# Designing a minibinder for RNA 2',3'-cyclic phosphodiesterase

The target was RNA 2',3'-cyclic phosphodiesterase: MKRIFLGIDLPHELKNKIEKLKNEYQLKNLPIKLVEPENSHIAFKFLADLTDEQIARVAETVSRAVENFKCFNVSISGCLAFPNFEHARVLALKVVSPNLNGLATKLFSRFNELDFIEPEQRPYAPHVTLGRIKDTLTLSQQQKISQLKFGAEFLVDRLQLFHSQLTADGPAYAVLKNFQLK

The starting binder was: DDILDRAYDELDELADNGLIDDDAYFDIFSALEAAFKKNKDATDEELKKIVEEIIKRFAKQIKRLR

Here is the predicted structure of the unmutated complex.
Amino acid sequence: MKRIFLGIDLPHELKNKIEKLKNEYQLKNLPIKLVEPENSHIAFKFLADLTDEQIARVAETVSRAVENFKCFNVSISGCLAFPNFEHARVLALKVVSPNLNGLATKLFSRFNELDFIEPEQRPYAPHVTLGRIKDTLTLSQQQKISQLKFGAEFLVDRLQLFHSQLTADGPAYAVLKNFQLK
Amino acid sequence: DDILDRAYDELDELADNGLIDDDAYFDIFSALEAAFKKNKDATDEELKKIVEEIIKRFAKQIKRLR
Repeated sequence: MKRIFLGIDLPHELKNKIEKLKNEYQLKNLPIKLVEPENSHIAFKFLADLTDEQIARVAETVSRAVENFKCFNVSISGCLAFPNFEHARVLALKVVSPNLNGLATKLFSRFNELDFIEPEQRPYAPHVTLGRIKDTLTLSQQQKISQLKFGAEFLVDRLQLFHSQLTADGPAYAVLKNFQLK
Repeated sequence: DDILDRAYDELDELADNGLIDDDAYFDIFSALEAAFKKNKDATDEELKKIVEEIIKRFAKQIKRLR
């Protein structure tokens, strides 16, 4: 079995901008485990551990969902904290695109028809995870990250199924399949 | 300690030990948050059962969890 998620890899230039952001705001000084730049992405859904047969059925489902879906732009800005800044456990960049939300709705509807996939009932909140907060932030730290400024835009032209492998250095992601948009 | 806080501490320990990746962490975390919000009037005993069911479900989905 392989650990699988569906998502969108980021352009190299955007990953570089995110690294510059981490340095500009000195995010390493927070109690945070930062996401490595090669692992930065926008996730649609965590699919858990799947057999090769189940992966093939997921891939077929995704292919059908996107076959007539046009490429679209997304905007990325700062900053989100989940569940909120006062009790932050995940720090992220906000992702905004009506087309992204439309695609997610279509994908989740199709995935809910697969009996081995946990149905998704939560609202989709697209984001790029910056890191996992490991301790309570001070008010000064909360104010700093809540005022974080970031702006980027890129064209989404494909989705990926990722295989997540847990290594001594953290997770390593491999692309199993690309799904081209129109 | 609050039952939800204990669940988060266990989730953080799994991530710290490299047993779950960021997307698994966020999925479990979000399920716990949704359950807490939906069951804000639940007793501690009811919350403990709900949290245990969520953790059991994810352990079945992530069969390499130890």

Every structure and binding outcome described here was computed, and none was measured in an experiment.

## The binder's second helix and its neighbors

The first design had phenylalanine in place of Asp23 and tyrosine in place of Phe29, both on the binder's second helix. Predicted binding came out far weaker than for the starting design. Asp23 had hydrogen-bonded to the target's His41 and rested against its Phe5 and Phe46, while Phe29 had lain against the target's Phe82, Pro83 and Arg89. The new binder could not be placed reliably. Phenylalanine cannot supply aspartate's hydrogen bond, which may have mattered, but either replacement could have been responsible.

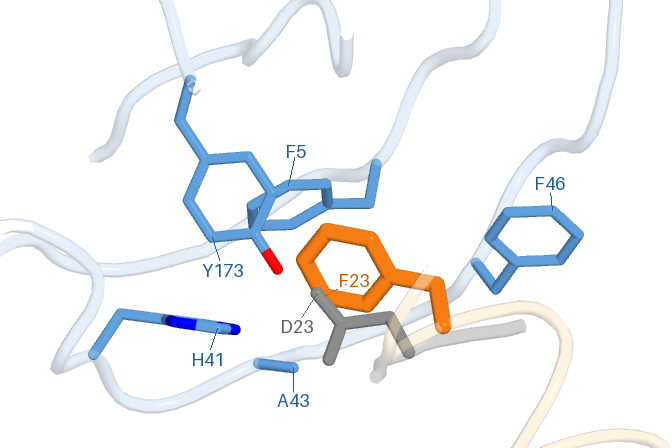
Phenylalanine in place of Asp23 is overlaid on the earlier pose near the target's Phe5, His41 and Phe46, with the old side chain gray, the new one orange and target residues blue. In every panel, a dashed line is a polar contact in that particular model; the text goes by what most predictions agree on, which may be fewer bonds.

The design with arginine in place of Leu19 and leucine in place of Phe29 was essentially unchanged in predicted binding. Position 19, in the loop before the second helix, bonded to the target's Arg3 through its backbone, which arginine did too. Leu29 still met the target's Phe82, Pro83 and Arg89, suggesting that this patch did not require an aromatic ring. Neither replacement was kept.

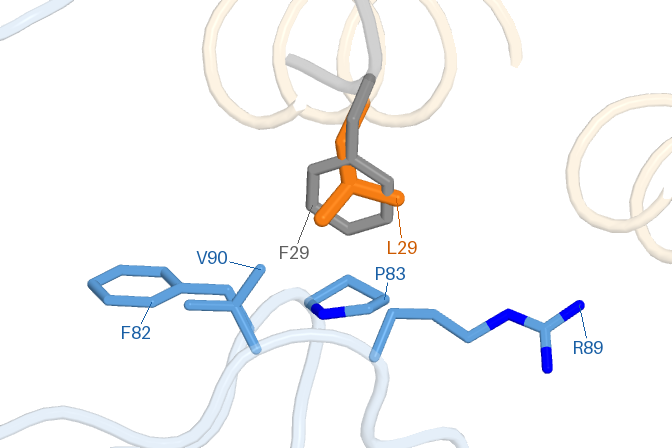
Leucine in place of Phe29 is shown with the target's Phe82, Pro83, Arg89 and Val90.

Given methionine in place of Tyr8, glutamate in place of Asp12, histidine in place of Asp21 and methionine in place of Gln61, binding was expected to diminish. On the first helix, Met8 stayed against the target's Arg89, but position 12 moved its salt bridge from that arginine to the target's Arg132. In the loop, His21 hydrogen-bonded to the target's Tyr173 instead of Ser164. On the third helix, Met61 touched the target's Phe46 but lacked glutamine's hydrogen bonds to the target's Asp49 and Glu118. The new contacts apparently did not repay the losses.

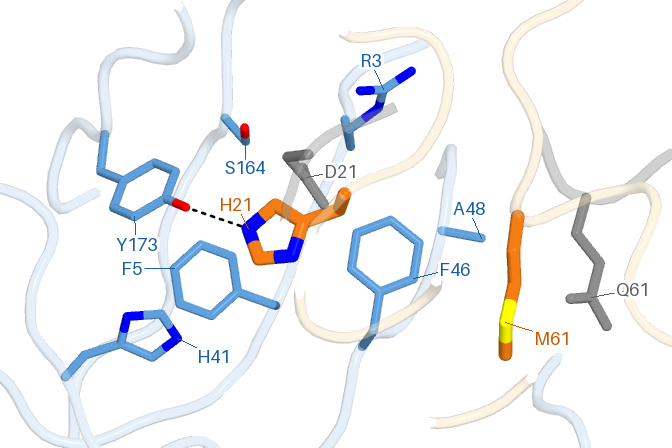
Histidine in place of Asp21 and methionine in place of Gln61 appear with the target's Arg3, Phe46, Ser164 and Tyr173.

A design carrying histidine in place of Phe26, leucine in place of Glu33, tyrosine in place of Arg57 and valine in place of Ile62 was predicted to be a much weaker binder. Phe26, on the second helix, had nestled against the target's Phe82, Val90 and His127, and Arg57, on the third, had formed a salt bridge with the target's Glu118. Glu33 had touched the target's Pro83, and Ile62 its Arg3 and Phe46. No dependable binding arrangement emerged, so the explanation is tentative: polar histidine may have suited a largely greasy site poorly, and tyrosine lacked arginine's charge.

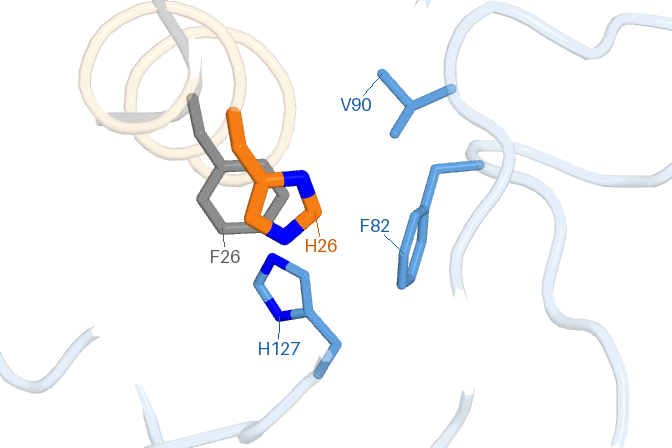
Histidine in place of Phe26 is drawn beside the target's Phe82, Val90 and His127.

## Around the loop into the second helix

With serine in place of Tyr8 and glutamine in place of Asp22, the complex was predicted to form far less readily. Ser8 still touched the target's Arg89, though serine offers much less surface than a ring. Asp22 had only grazed the target, whereas Gln22 lay against its Val35 and His41 and hydrogen-bonded to its Asn39 backbone. Meanwhile, the binder's Asp27 lost contact with the target's Phe46 and a hydrogen bond to its Arg122. Extra contacts at one position did not guarantee a better interface.

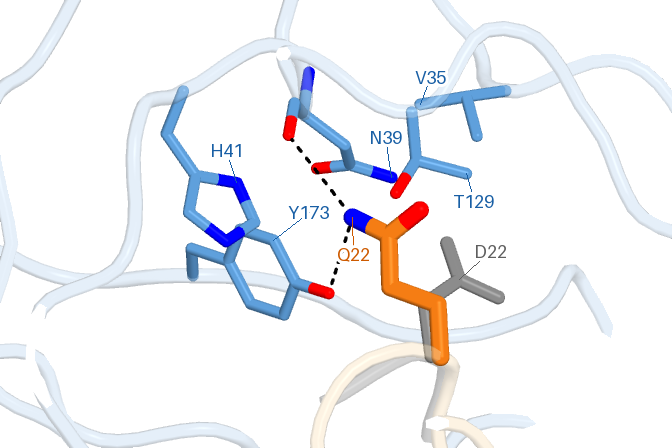
Glutamine in place of Asp22 is shown with the target's Val35, Asn39 and His41.

With phenylalanine in place of Gly18 and leucine in place of Asp27, computed binding came out weaker than for the starting design, still the best so far. Gly18 had scarcely reached the target, while Phe18 extended from the loop to the target's Ala168, Asp169 and Gly170. Leu27, however, gave up the salt bridge to the target's Arg122. That loss may have outweighed the added packing, although removing a flexible loop glycine could also have been costly.

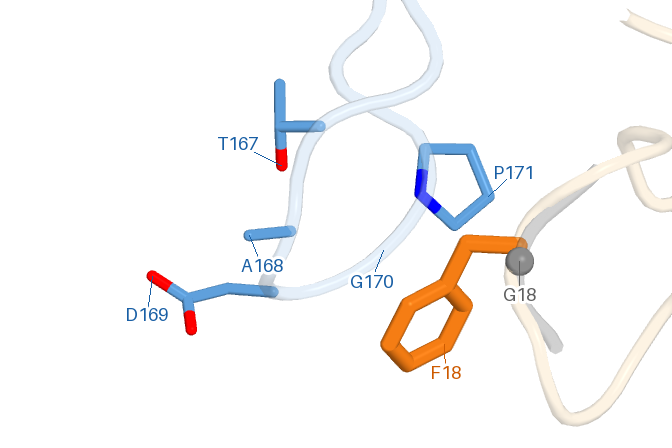
Phenylalanine in place of Gly18 appears beside the target's stretch from Thr167 to Pro171.

The design with glycine in place of Ala15 and leucine in place of Asp23 showed impaired predicted binding. Ala15, on the first helix, had leaned on the target's Arg132, which glycine hardly reached; glycine also tends to destabilize helices. Leu23 touched the target's Phe5, His41 and Phe46 but could not hydrogen-bond to the histidine. As in the first design, this hinted that position 23 needed a polar group despite its aromatic neighbors.

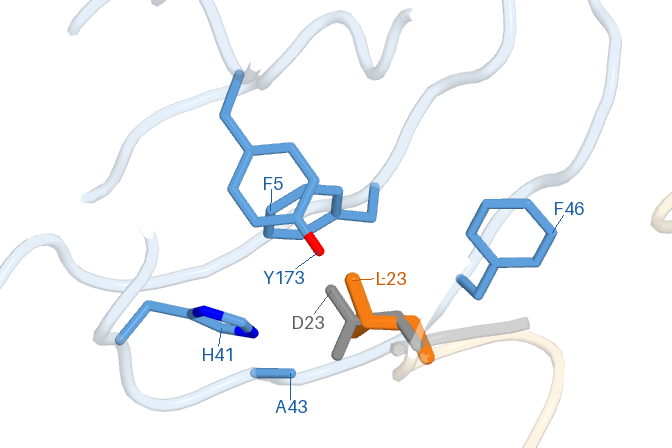
Leucine in place of Asp23 is drawn among the target's Phe5, His41, Ala43 and Phe46.

## The third helix and the contacts near the target's Arg132

Given asparagine in place of Leu19, lysine in place of Arg57, arginine in place of Gln61 and tryptophan in place of Arg64, expected binding was about unaltered. Lys57 preserved the salt bridge to the target's Glu118, and Arg61 preserved the backbone hydrogen bond with its Asp49. Asn19 lost the bond to the target's Arg3, but the binder's Lys63 gained one. Position 64 went from marginal contact to no consistent contact. Retaining the charge pair and backbone bonding plausibly explained the tie, and the replacements were not carried forward.

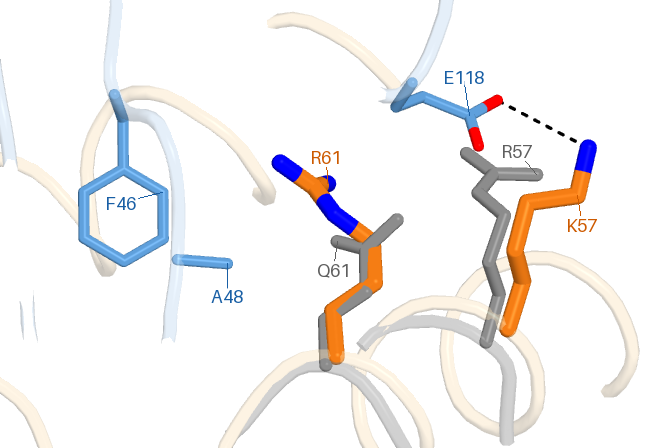
Arginine in place of Gln61 and lysine in place of Arg57 are shown with the target's Phe46, Ala48 and Glu118.

The design with isoleucine in place of Asp22 and glutamine in place of Tyr25 was modelled as a far weaker binder. Ile22 gained contact with the target's Thr129, Gly131 and Arg132. Tyr25, also on the second helix, had covered the target's Val90 and Arg132, whereas Gln25 only brushed the arginine. A broad ring suits both valine and the flat end of arginine, so its removal was a plausible cause, though it was not tested alone.

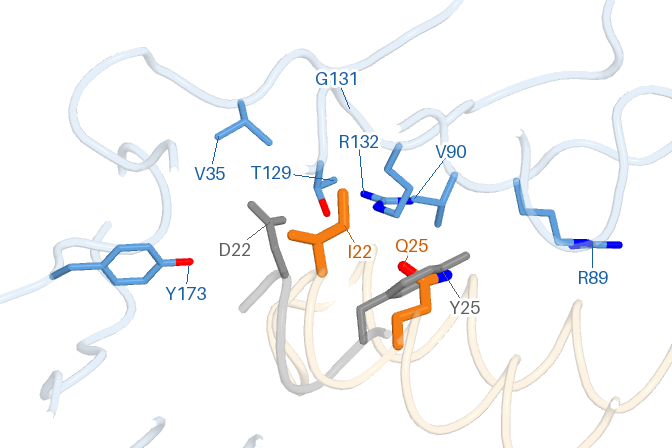
Isoleucine in place of Asp22 and glutamine in place of Tyr25 appear with the target's Val90, Thr129, Gly131 and Arg132.

With aspartate in place of Tyr8, glutamate in place of Asp16, isoleucine in place of Gln61 and methionine in place of Arg64, the complex was predicted to form much less readily. The binder's position was too uncertain to read new contacts. The replacements had altered the ring against the target's Arg89, the acid bridging its Arg132 and Lys134, and the glutamine bonded to its Glu118. Any of these could have contributed.

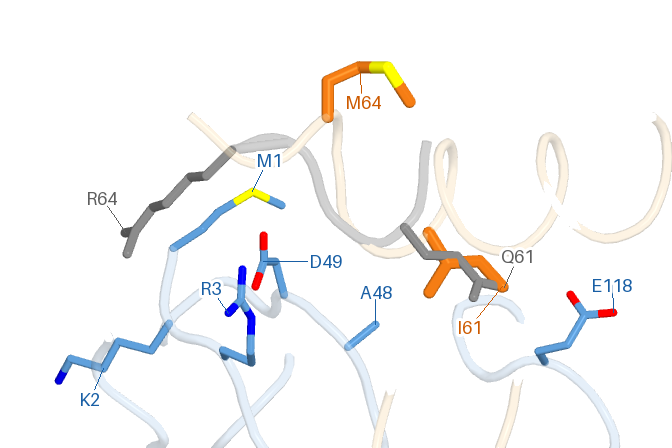
Isoleucine in place of Gln61 and methionine in place of Arg64 are drawn with the target's Arg3, Ala48, Asp49 and Glu118.

## The surfaces around the target's Phe82 and Phe46

With leucine in place of Ile20, methionine in place of Ser30, serine in place of Ala31 and tyrosine in place of Glu33, predicted binding came out stronger than for the starting design. On the second helix, Ser30 had touched only the target's Arg122, while the longer, nonpolar Met30 also reached its Phe82 and Pro83. Tyr33 stayed against that proline, and positions 20 and 31 remained peripheral. The binder's Asp21 also gained a salt bridge to the target's Arg3. Fuller coverage of the hydrophobic patch was a likely benefit, although no replacement was isolated. This became the best design so far, and all four were carried forward.

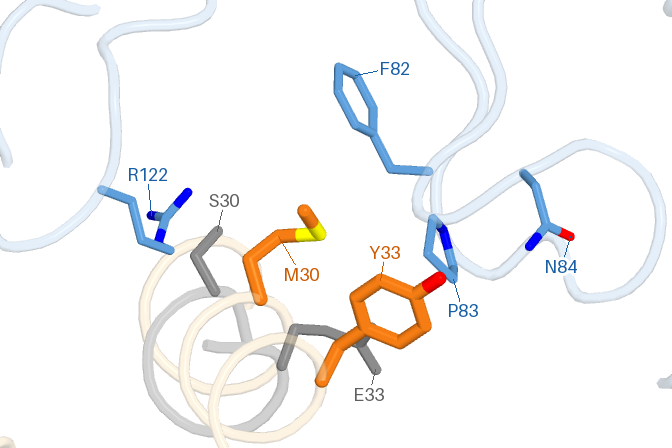
Methionine in place of Ser30 and tyrosine in place of Glu33 are shown with the target's Phe82, Pro83, Asn84 and Arg122.

Built on that design, a version with glutamine in place of Asp21 and leucine in place of Asp23 was severely impaired in predicted binding. Gln21 kept the hydrogen bond to the target's Ser164 but, being neutral, lost the salt bridge to its Arg3. Leu23 lay against the target's Phe5, Ala43 and Phe46 without bonding to His41. Packing seemed a poor substitute for the aspartates' polar interactions.

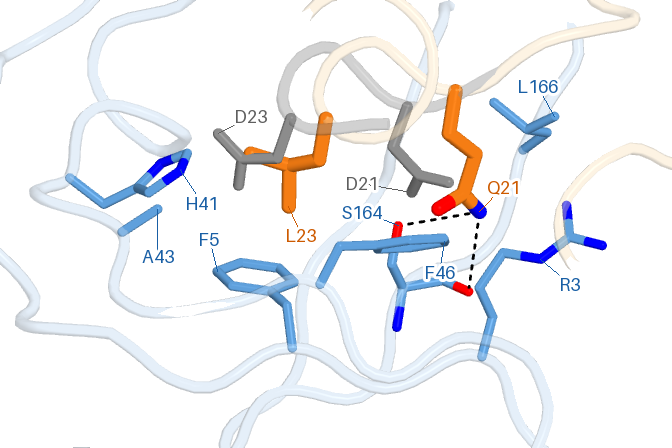
Glutamine in place of Asp21 and leucine in place of Asp23 appear with the target's Arg3, His41, Phe46 and Ser164.

Given alanine in place of Asp22 and glycine in place of Phe26, binding was expected to fall sharply. Position 22 made only glancing contact before and after. Gly26, having no side chain, lost the ring's contacts with the target's Phe82 and His127 and only skimmed its Val90. Emptying this site, and perhaps loosening the helix, was the likelier explanation.

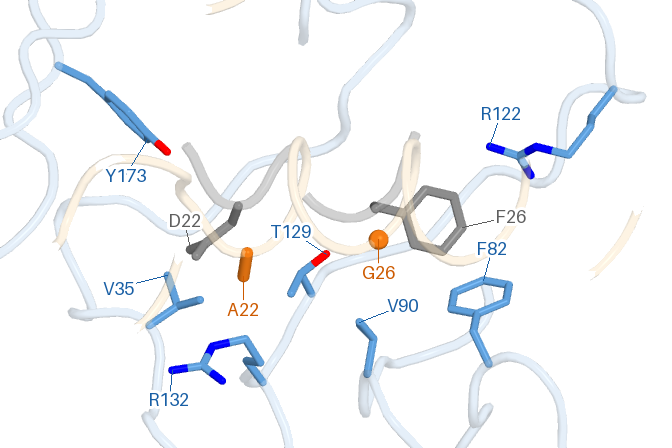
Glycine in place of Phe26 and alanine in place of Asp22 are drawn with the target's Val35, Phe82, Val90 and Thr129.

The design with isoleucine in place of Phe26 and leucine in place of Phe29 was predicted to be a stronger binder than the best so far. Ile26 retained contact with the target's Phe82, Val90 and His127. Leu29 kept the target's Phe82, Pro83 and Arg89 but no longer reached Val90. Elsewhere, the binder's Tyr33 gained a hydrogen bond to the target's Asn84. Smaller hydrophobic side chains may have let the helix settle better. Leu29 had appeared in an earlier tie, but in a different background, so the gain could not be assigned to Ile26 alone. Both were kept in the new best design so far.

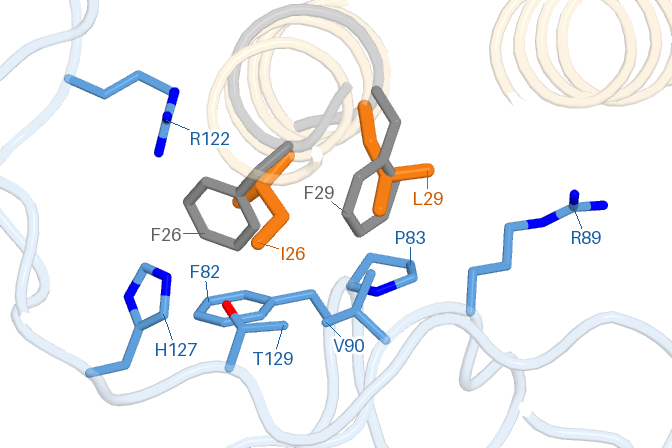
Isoleucine in place of Phe26 and leucine in place of Phe29 are shown with the target's Phe82, Pro83, Arg89, Val90 and His127.

With phenylalanine in place of Tyr8 and methionine in place of Asp22, the complex was predicted to form about as readily. Phe8 still rested on the target's Arg89, suggesting that tyrosine's hydroxyl was dispensable. Met22 reached the target's Val90 and Arg132, where aspartate had made little contact, but brought no evident benefit. Neither replacement was adopted.

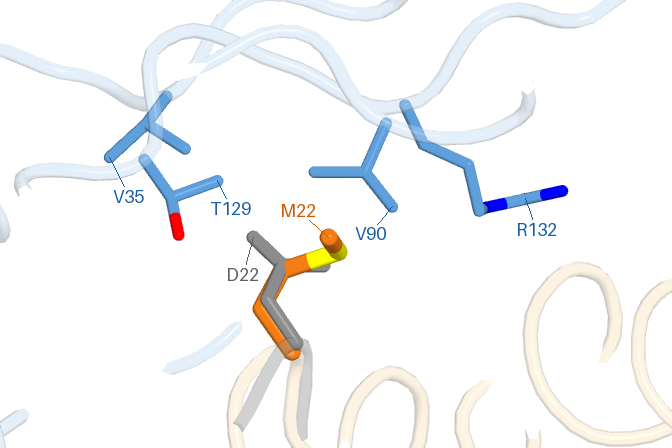
Methionine in place of Asp22 appears with the target's Val35, Val90, Thr129 and Arg132.

With asparagine in place of Asp21, valine in place of Ile26, histidine in place of Arg57 and arginine in place of Gln61, computed binding came out weaker than for the best design so far. Asn21 kept contact with the target's Phe46 but lost the salt bridge to its Arg3 and the hydrogen bond to its Ser164. Val26 and His57 retained their predecessors' partners. Gln61 had by now been bonding through its backbone to the target's Arg3, whereas Arg61 bonded to the target's backbone at Leu47 and Phe116. Losing Asp21 may again have hurt, but the whole binder shifted, which blurred the cause.

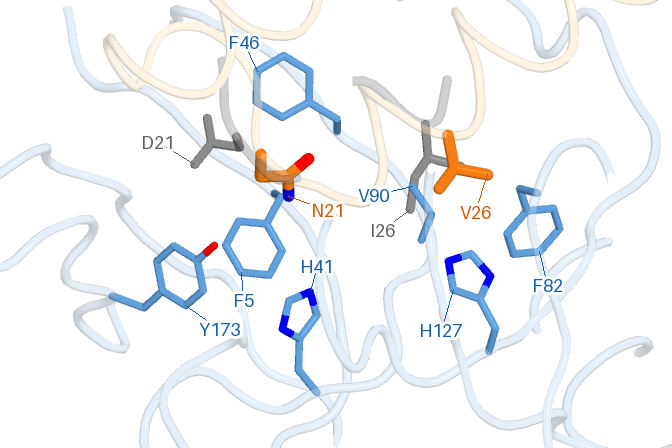
Asparagine in place of Asp21 and valine in place of Ile26 are drawn with the target's Phe46, Phe82, Val90 and His127.

## The interface as a whole

The best design overall carried Leu20, Ile26, Leu29, Met30, Ser31 and Tyr33. It was predicted to bind far better than the starting design, with a confidently modelled interface.

Its sequence was: DDILDRAYDELDELADNGLLDDDAYIDILMSLYAAFKKNKDATDEELKKIVEEIIKRFAKQIKRLR

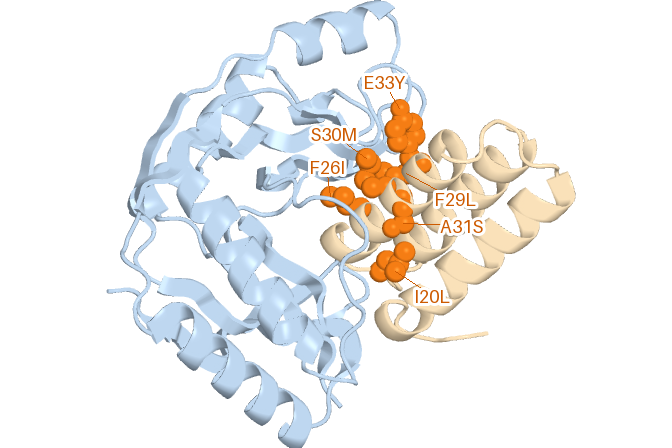
The whole final complex is shown with the target pale blue, the binder pale orange and the side chains that differ from the start as orange spheres.

Because replacements always came in groups, the preferences at single positions remain inferences. The predictions favored a second helix that covered the target's Phe82, Pro83 and Val90 with largely nonpolar side chains: tyrosine at 25, isoleucine at 26, leucine at 29, methionine at 30 and tyrosine at 33. Around these, they favored binder aspartates with specific target partners: 21 with Arg3 and Ser164, 23 with His41, 27 with Arg122, 12 with Arg89, and 16 with Arg132 and Lys134. At binder position 8, either tyrosine or phenylalanine served against the target's Arg89, while binder positions 19 and 64 appeared tolerant of change.

The predictions disfavored designs that neutralized the binder's Asp21, made positions 23 or 27 hydrophobic, removed the rings at 8 or 25, or put glycine at 15 or either glycine or histidine at 26. They favored added hydrophobic coverage when the aspartates' main salt bridges and hydrogen bonds stayed in place.